Side-chain changes in a nanobody against Piscirickettsia ribonuclease III

The target was ribonuclease III from Piscirickettsia, possibly a single domain of it: MSVINIFKQLKSAQKKGVAVEIDCDVLAKDKQQRYSESIKSIKGWVLSLNKEEVKLKSFMPTSVKMIDIDKIISIKISYY

The starting nanobody, numbered sequentially and not by an antibody scheme, was: QVQLQESGGGLVQPGGSLRLSCTASESISNIFRQGWYRQISGKERELVARIGRRQRGPDYSDSVKGRFTITRDNTKNTVYLQMNSLKRGDTAVYYCNAALLRRSSGDDIWGQGTQVTVSS

The predicted pose of the binder on its target:
């Protein structure tokens, strides 16, 4: 899914007030200082958006996250 | 079949610089991440640097931050690793990688590797 398509879907979800589920390419570091790469799923509402980042109010757990749009590999609109 | 070819490895003195290149045999439209990994003799392969679909916000391992820079030239299907201030601990085989958007895991493309040796 292209970055342009992801951006358009985020903007549509923001305008409609619906939640999204995004899959993100995450780099983490373990206790042995080794890097791990994974795809993690985040659900939430779009609080703000520009061409570089999205501010997401996630749930379960509730938090505010700043996510680089280039790290988002897929998006689904959540209708509830 | 798409292949990745690394080049630019070699022997360099401590404090020196090298630029590695990784060229894809054809344009790959479903890449979401490209990167450089290295295998130091006797150790597991480790991340060096990675870059997303646009050229902003690359990730670097702590051991290379401030010394190495990853860039991509989409017109040449090429990813670069500029390595400055090289140290003996940077001696390794360097591999380039392309991670693909896919419906199944394990579809990464790997190069065959290029040797970088830092020695006086």
């Amino acid at each position: 899914m292209s970055v342009i398509n992801i951006f358009k879907q985020l903007k549509s979800a923001q305008k409609k007030g619906v939640a999204v589920e995004i899959d993100c390419d995450v780099l983490a570091k373990d206790k042995q200082q080794r890097y791990s790469e994974s795809i993690k799923s985040i659900k939430g509402w779009v609080l703000s958006l520009n061409k570089e980042e999205v501010k997401l109010k996630s749930f379960m757990p509730t938090s505010v996250k700043m996510i680089d749009i280039d790290k988002i590999i897929s998006i689904k609109i959540s209708y509830y | 079949q798409v292949q990745l070819q690394e080049s630019g490895g070699g022997l360099v003195q401590p404090g020196g610089s090298l630029r590695l290149s990784c060229t894809a045999s054809e344009s790959i439209s479903n890449i979401f991440r490209q990167g450089w990994y290295r295998q130091i003799s006797g150790k597991e392969r480790e991340l060096v640097a990675r870059i997303g679909r646009r050229q902003r916000g690359p990730d670097y391992s702590d051991s290379v931050k401030g010394r190495f820079t990853i860039t991509r030239d989409n017109t040449k299907n090429t990813v670069y690793l500029q390595m400055n201030s090289l140290k003996r601990g940077d001696t390794a085989v360097y591999y380039c990688n392309a991670a693909l958007l896919r419906r199944s895991s394990g579809d990464d493309i790997w190069g065959q590797g290029t040797q970088v040796t830092v020695s006086s």

All structures and shifts in binding described here were computed from modelled interfaces, and none was measured.

The first trial combined R33N and R50K, which were predicted to hinder binding severely for this binder. In the starting design, Arg33 in CDR1 and Arg50 in CDR2 each formed salt bridges with the target's Asp25 and Glu37. The variant could not be placed reliably on the target, so its contacts were unknown. Asparagine is uncharged, and lysine lacks arginine's broad hydrogen-bonding head, so the pair may have served this acidic patch poorly. The starting design remained the incumbent, the best so far.

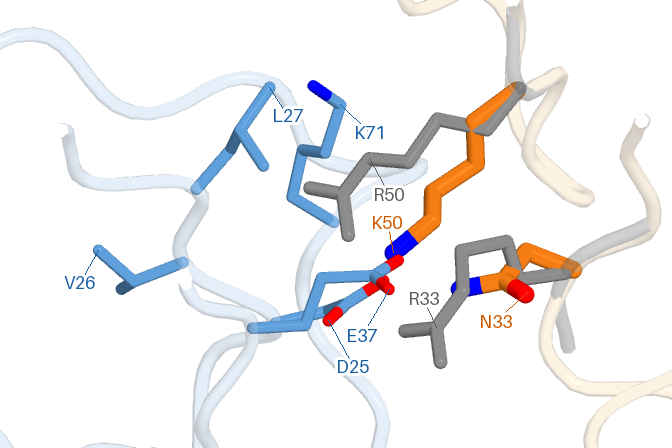
R33N and R50K on the earlier pose near target Asp25 and Glu37, with old side chains gray, new ones orange and target residues blue. Here and below, any dashes link polar atoms that lie close in one sampled model; only those that persist from model to model count as bonds in the text.

The second trial made R50L, R56K and G57Q in CDR2, which in silico lowered affinity sharply. Binder Arg56 had paired with another acidic patch, target Asp68 and Asp70, while Gly57 had only grazed target Lys71. No dependable complex emerged. Leucine could not replace the salt bridges of Arg50, and glutamine may have crowded the loop. The changes were dropped.

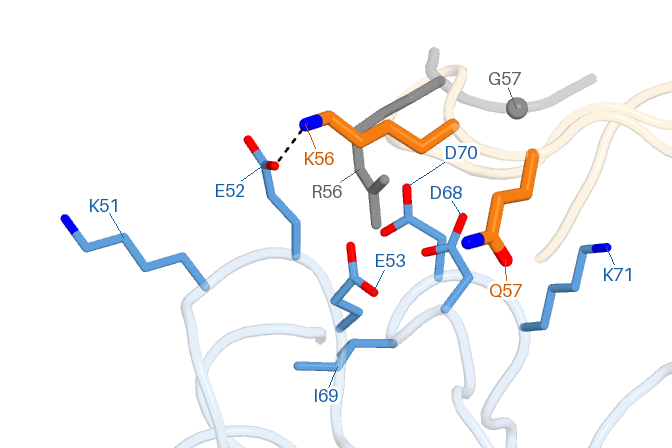
R56K and G57Q near target Glu52, Asp68, Asp70 and Lys71.

With F32K, R50Q and D59Q, affinity was expected to fall steeply, and the incumbent stayed. Binder Phe32 in CDR1 had rested against target Asp25, Ile39 and Ile73, and Asp59 in CDR2 had formed a salt bridge with target Lys71. The variant's position was uncertain, but it plausibly suffered from bringing a charge to the isoleucines while neutralizing charges that had partners.

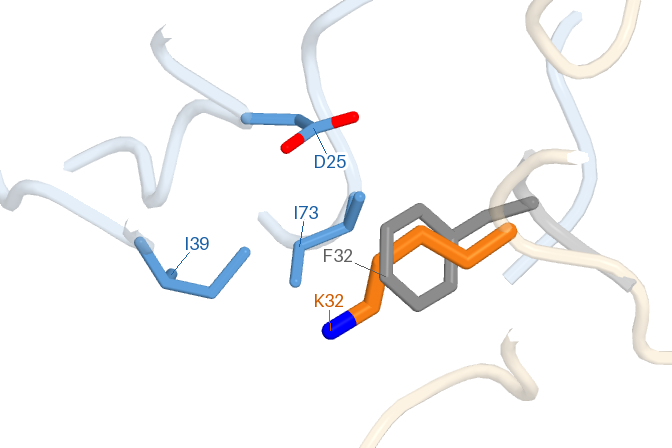
F32K on the earlier pose beside target Asp25, Ile39 and Ile73.

Next came R33E, R54D and R56S, together predicted to hinder binding greatly. Binder Arg54 in CDR2 had lain against target Val3, hydrogen-bonded to the backbone of Lys51 and paired with Asp70. All the replaced arginines had faced target carboxylates, so the new acids would probably have been repelled, although no trustworthy structure was available to show it. The variant was set aside.

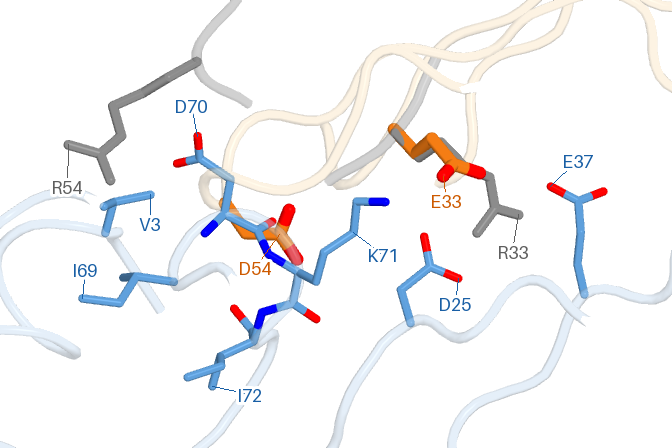
R33E and R54D on the earlier pose near target Val3, Asp25, Glu37 and Asp70.

The fifth trial paired R54G with R56T, and in silico affinity hardly altered. Binder Gly54 only brushed target Val3 and Asp70, while Thr56 offered a hydrogen bond to target Asp70 in place of the salt bridges with Asp68 and Asp70. These arginines thus seemed dispensable, perhaps because flexible salt bridges gain little over contact with water. With no clear gain, the incumbent was kept.

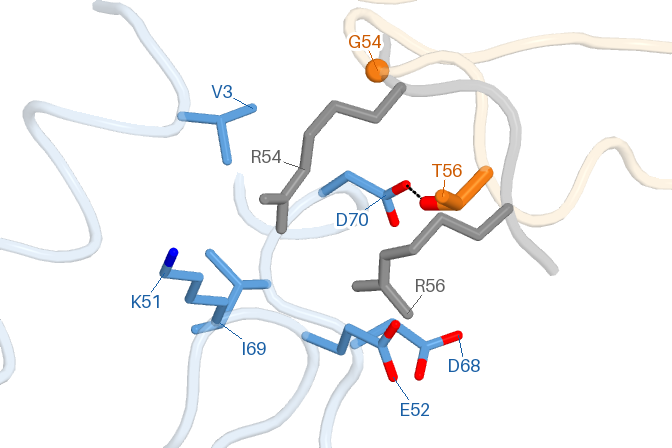
R54G and R56T near target Val3, Glu52, Asp68 and Asp70.

With F32R and R50P, a large decrease in affinity was expected. The binder gave up the ring against target Ile39 and Ile73, along with Arg50's bridges to Asp25 and Glu37, and no convincing arrangement replaced them. Proline, which restricts the backbone, may also have distorted the start of CDR2. Neither change was retained.

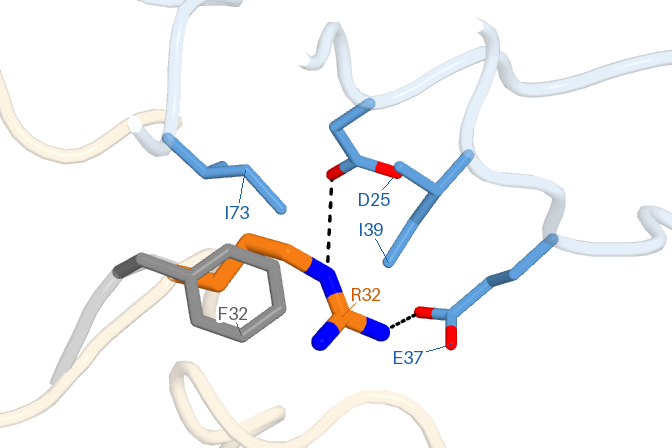
F32R beside target Asp25, Glu37, Ile39 and Ile73.

For this binder, F32G with D59S was predicted to impair binding heavily, leaving the incumbent in place. Glycine had no side chain to cover the target's isoleucines, and serine had no charge to pair with target Lys71. The binding mode became uncertain even with every arginine intact, suggesting that positive charge alone was not enough.

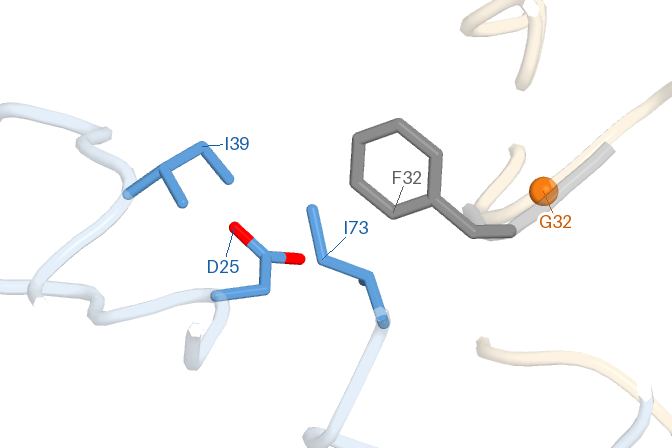
F32G on the earlier pose next to target Asp25, Ile39 and Ile73.

The eighth trial introduced R33I, R50Y and R56L, which in silico reduced affinity greatly and were discarded. Uncharged, largely hydrophobic side chains replaced the binder arginines facing target Asp25, Glu37, Asp68 and Asp70. Their contacts could not be established, but covering carboxylates without a countercharge is usually costly and may have been so here.

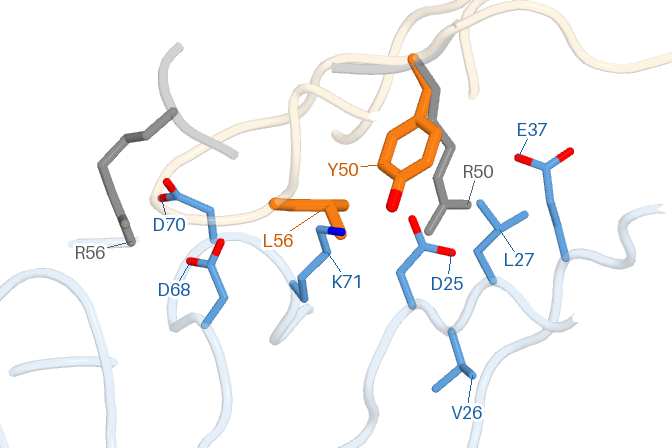
R50Y and R56L on the earlier pose near target Asp25, Leu27, Glu37, Asp68 and Asp70.

Given F32I, R33D and R54E, affinity was expected to drop far below the incumbent's. Isoleucine kept binder position 32 hydrophobic, but acids replaced the arginines that had paired with target Asp25, Glu37 and Asp70. No reliable complex was found. As in the fourth trial, repulsion was a reasonable inference, and the changes were dropped.

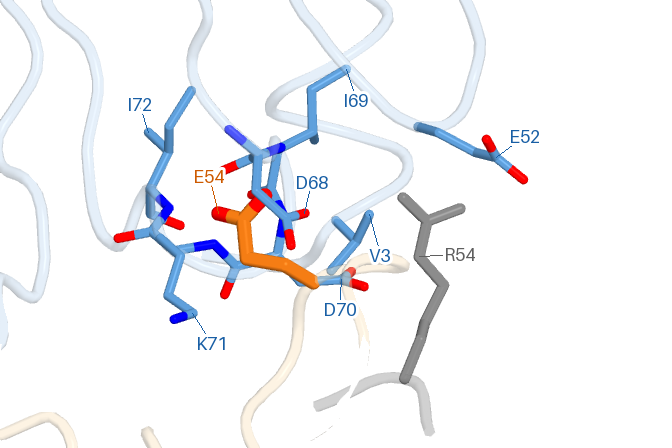
R54E on the earlier pose near target Val3, Glu52, Asp68 and Asp70.

The tenth trial, F32W with R53Y and R56I, was predicted to hinder binding severely and was not carried forward. Binder Arg53 in CDR2 had touched target Val3 and hydrogen-bonded to the backbones of Met1 and Ile72. Tyrosine may have failed to reproduce those bonds, tryptophan may have been too bulky, and isoleucine offered nothing polar to target Asp70. Without a credible placement, these explanations could not be separated.

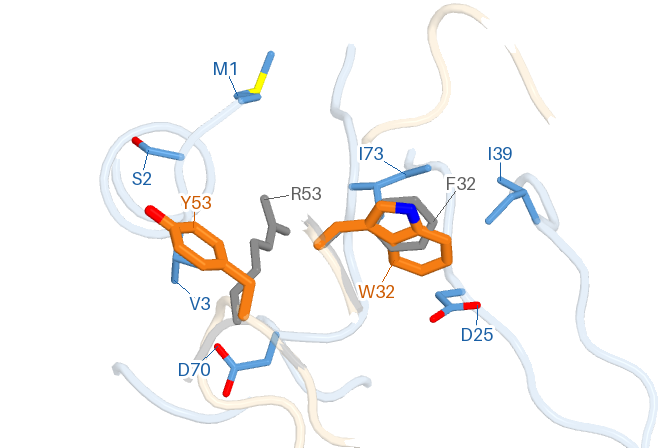
F32W and R53Y on the earlier pose near target Met1, Val3, Ile39 and Ile73.

In silico, F32V with R50L lowered affinity by a wide margin, and the incumbent stood. The new contacts were unresolved. Valine probably reached less far toward target Ile39 and Ile73 than the binder's phenylalanine had. Leucine might have preserved Arg50's contact with target Leu27, but not its salt bridges.

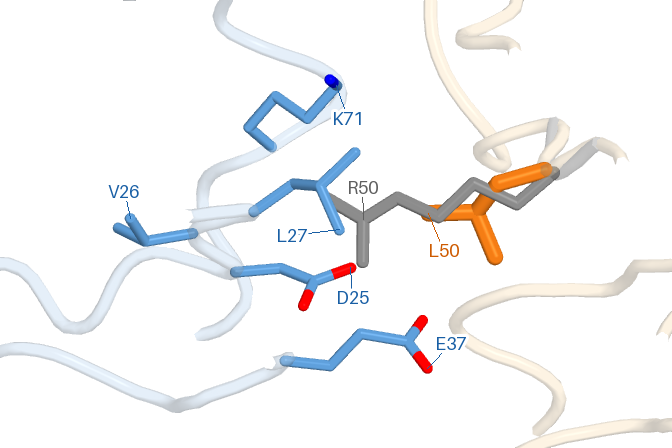
R50L on the earlier pose beside target Asp25, Leu27 and Glu37.

With R50K and R56N, affinity was expected to decrease sharply, and both were discarded. The binder found no well-defined position, although lysine preserved the charge facing target Asp25 and Glu37. Since Arg56 had been replaceable in the fifth trial, this hinted that arginine's shape mattered at position 50, but asparagine at 56 could also have contributed.

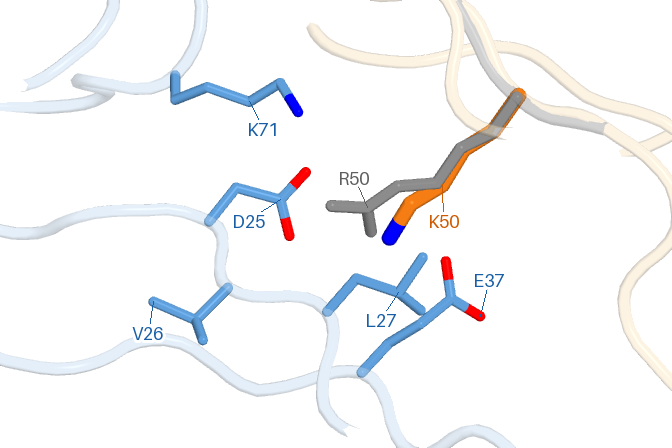
R50K on the earlier pose near target Asp25, Leu27, Glu37 and Lys71.

The thirteenth trial joined R54G to G57S, which were predicted to help binding. Binder Gly54 traded the arginine's contacts for a backbone hydrogen bond to target Asp70. Where Gly57 had scarcely met the target, Ser57 hydrogen-bonded to target Asp68 and, through its backbone, to Asp70 and Lys71. Binder Arg56 also exchanged its salt bridge with Asp70 for a backbone hydrogen bond. Small residues may have let the CDR2 main chain settle around this carboxylate. The variant became the incumbent.

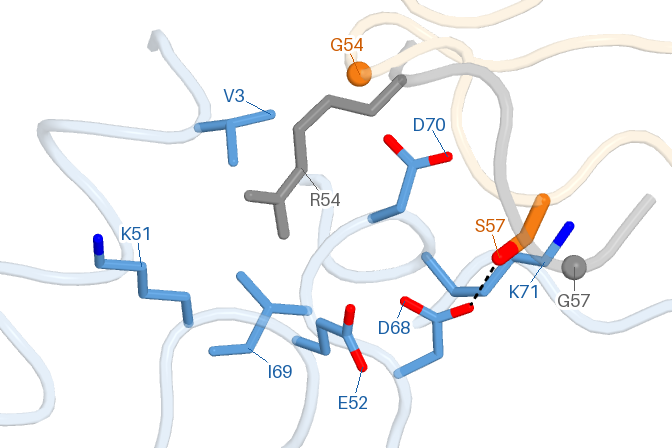
R54G and G57S near target Val3, Asp68, Asp70 and Lys71.

On that background, G52F, Q55G and A99L raised affinity in silico. Binder Gly52 in CDR2 had only skimmed target Asp70, whereas Phe52 lay against Asp25, Asp70 and Lys71. A ring can pack along the carbon portions of charged side chains, and this one may have filled a gap. Binder Gly55, like the glutamine before it, hardly reached Asp70, and position 99 in CDR3 made no lasting target contact either way.

Nearby, binder Phe32 lost target Ile39 and gained Lys71, while Arg50 settled against target Glu37 and Arg53 against target Val3. The hydrogen bonds from Ser57 to target Asp68 and from the Arg56 backbone to target Asp70 disappeared. No change was tested alone, and all three entered the new incumbent.

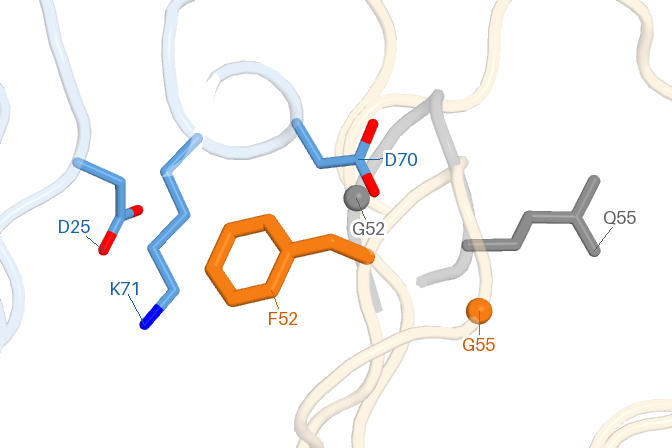
G52F and Q55G beside target Asp25, Asp70 and Lys71.

With G106L and D107E in CDR3, affinity was expected to increase. Neither original residue had held a steady contact. Binder Leu106 now rested on target Ile39, the hydrophobic side chain that Phe32 had left, while Glu107 found no regular partner. Elsewhere, binder Arg53 gained a hydrogen bond to the backbone of target Asp70, and framework Leu47 lost contact with target Tyr35. Covering Ile39 was a plausible benefit, though the gain belonged to the pair, and both joined the incumbent.

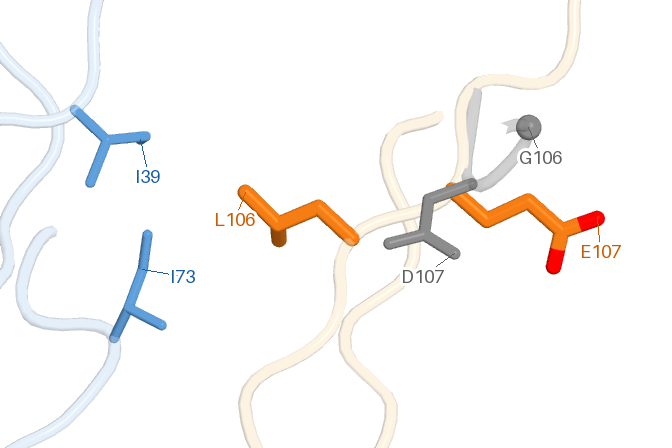
G106L and D107E near target Ile39 and Ile73, with the old binder laid onto the new pose.

For this binder, P58K in CDR2 and D108S in CDR3 were predicted to be binding-neutral. Neither position engaged the target steadily, before or after. Binder Ser57 came to rest against target Asp68, while Arg56 lost its salt bridge to that residue, Arg50 its packing against target Glu37, and Arg53 its bond to the target's Asp70 backbone. The contacts did not explain why these losses cost so little. The incumbent was kept.

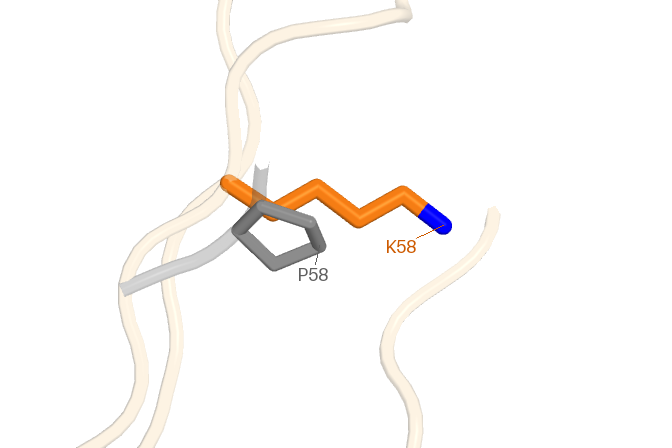
P58K, with no target residue near enough to be drawn.

In silico, R56T, R102G and S105G left affinity about the same. In the incumbent, binder Arg56 contacted target Glu52 and bridged to Asp68 and, once more, Asp70. Thr56 instead leaned on Asp68 and hydrogen-bonded to Asp70 through side chain and backbone. CDR3 positions 102 and 105 had no stable target contacts in either form. Binder Gly55 gained a backbone bond to target Asp70 and Leu47 regained target Tyr35, while Arg53 lost its bond to the Asp70 backbone. As in the fifth trial, hydrogen bonds seemed able to stand in for salt bridges here. The changes were not adopted.

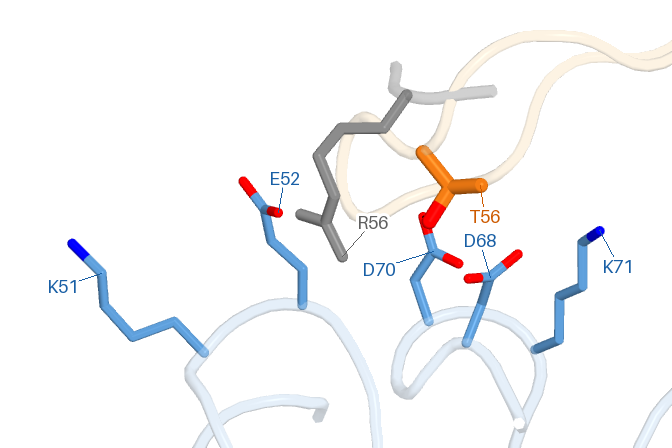
R56T near target Glu52, Asp68 and Asp70.

The best design came from the fifteenth trial, carried G52F, R54G, Q55G, G57S, A99L, G106L and D107E, and was predicted to bind far better than the start: QVQLQESGGGLVQPGGSLRLSCTASESISNIFRQGWYRQISGKERELVARIFRGGRSPDYSDSVKGRFTITRDNTKNTVYLQMNSLKRGDTAVYYCNALLLRRSSLEDIWGQGTQVTVSS

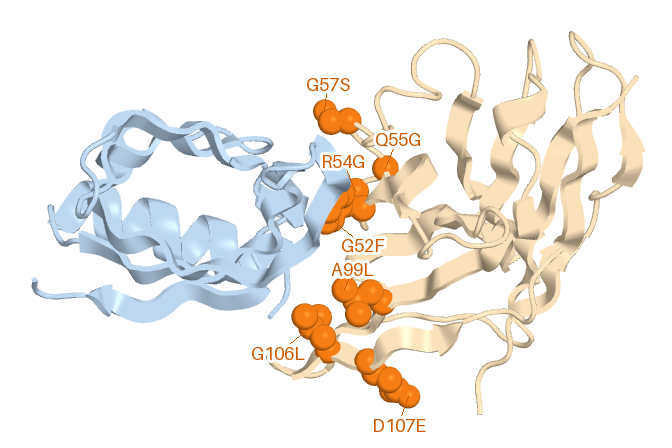
The final complex, with the target pale blue, the binder pale orange and side chains that differ from the start as orange spheres.

Overall, the predictions favored a binder that met target Asp25 and Glu37 with arginines at positions 33 and 50 and kept phenylalanine at 32 against target Ile73. Every variant that altered these fared far worse, even with lysine at 50, although each carried several changes. The best design also kept binder Arg53 bonded to the target backbone and Asp59 paired with target Lys71. Its framework contacts, including Tyr37 with target Glu37 and Asp62 with target Lys29 and Tyr35, were never varied.

Around target Asp68 and Asp70, the predictions favored small residues and backbone hydrogen bonding, with glycine at binder positions 54 and 55, serine at 57, and either arginine or threonine at 56. They also favored combinations that put hydrophobic bulk where glycine had offered little, namely phenylalanine at 52 against target Asp25, Asp70 and Lys71, and leucine at 106 against target Ile39. They argued against combinations that faced the target's carboxylates with acids, removed the arginines serving Asp25 and Glu37, or shrank, enlarged or charged the side chain at binder position 32.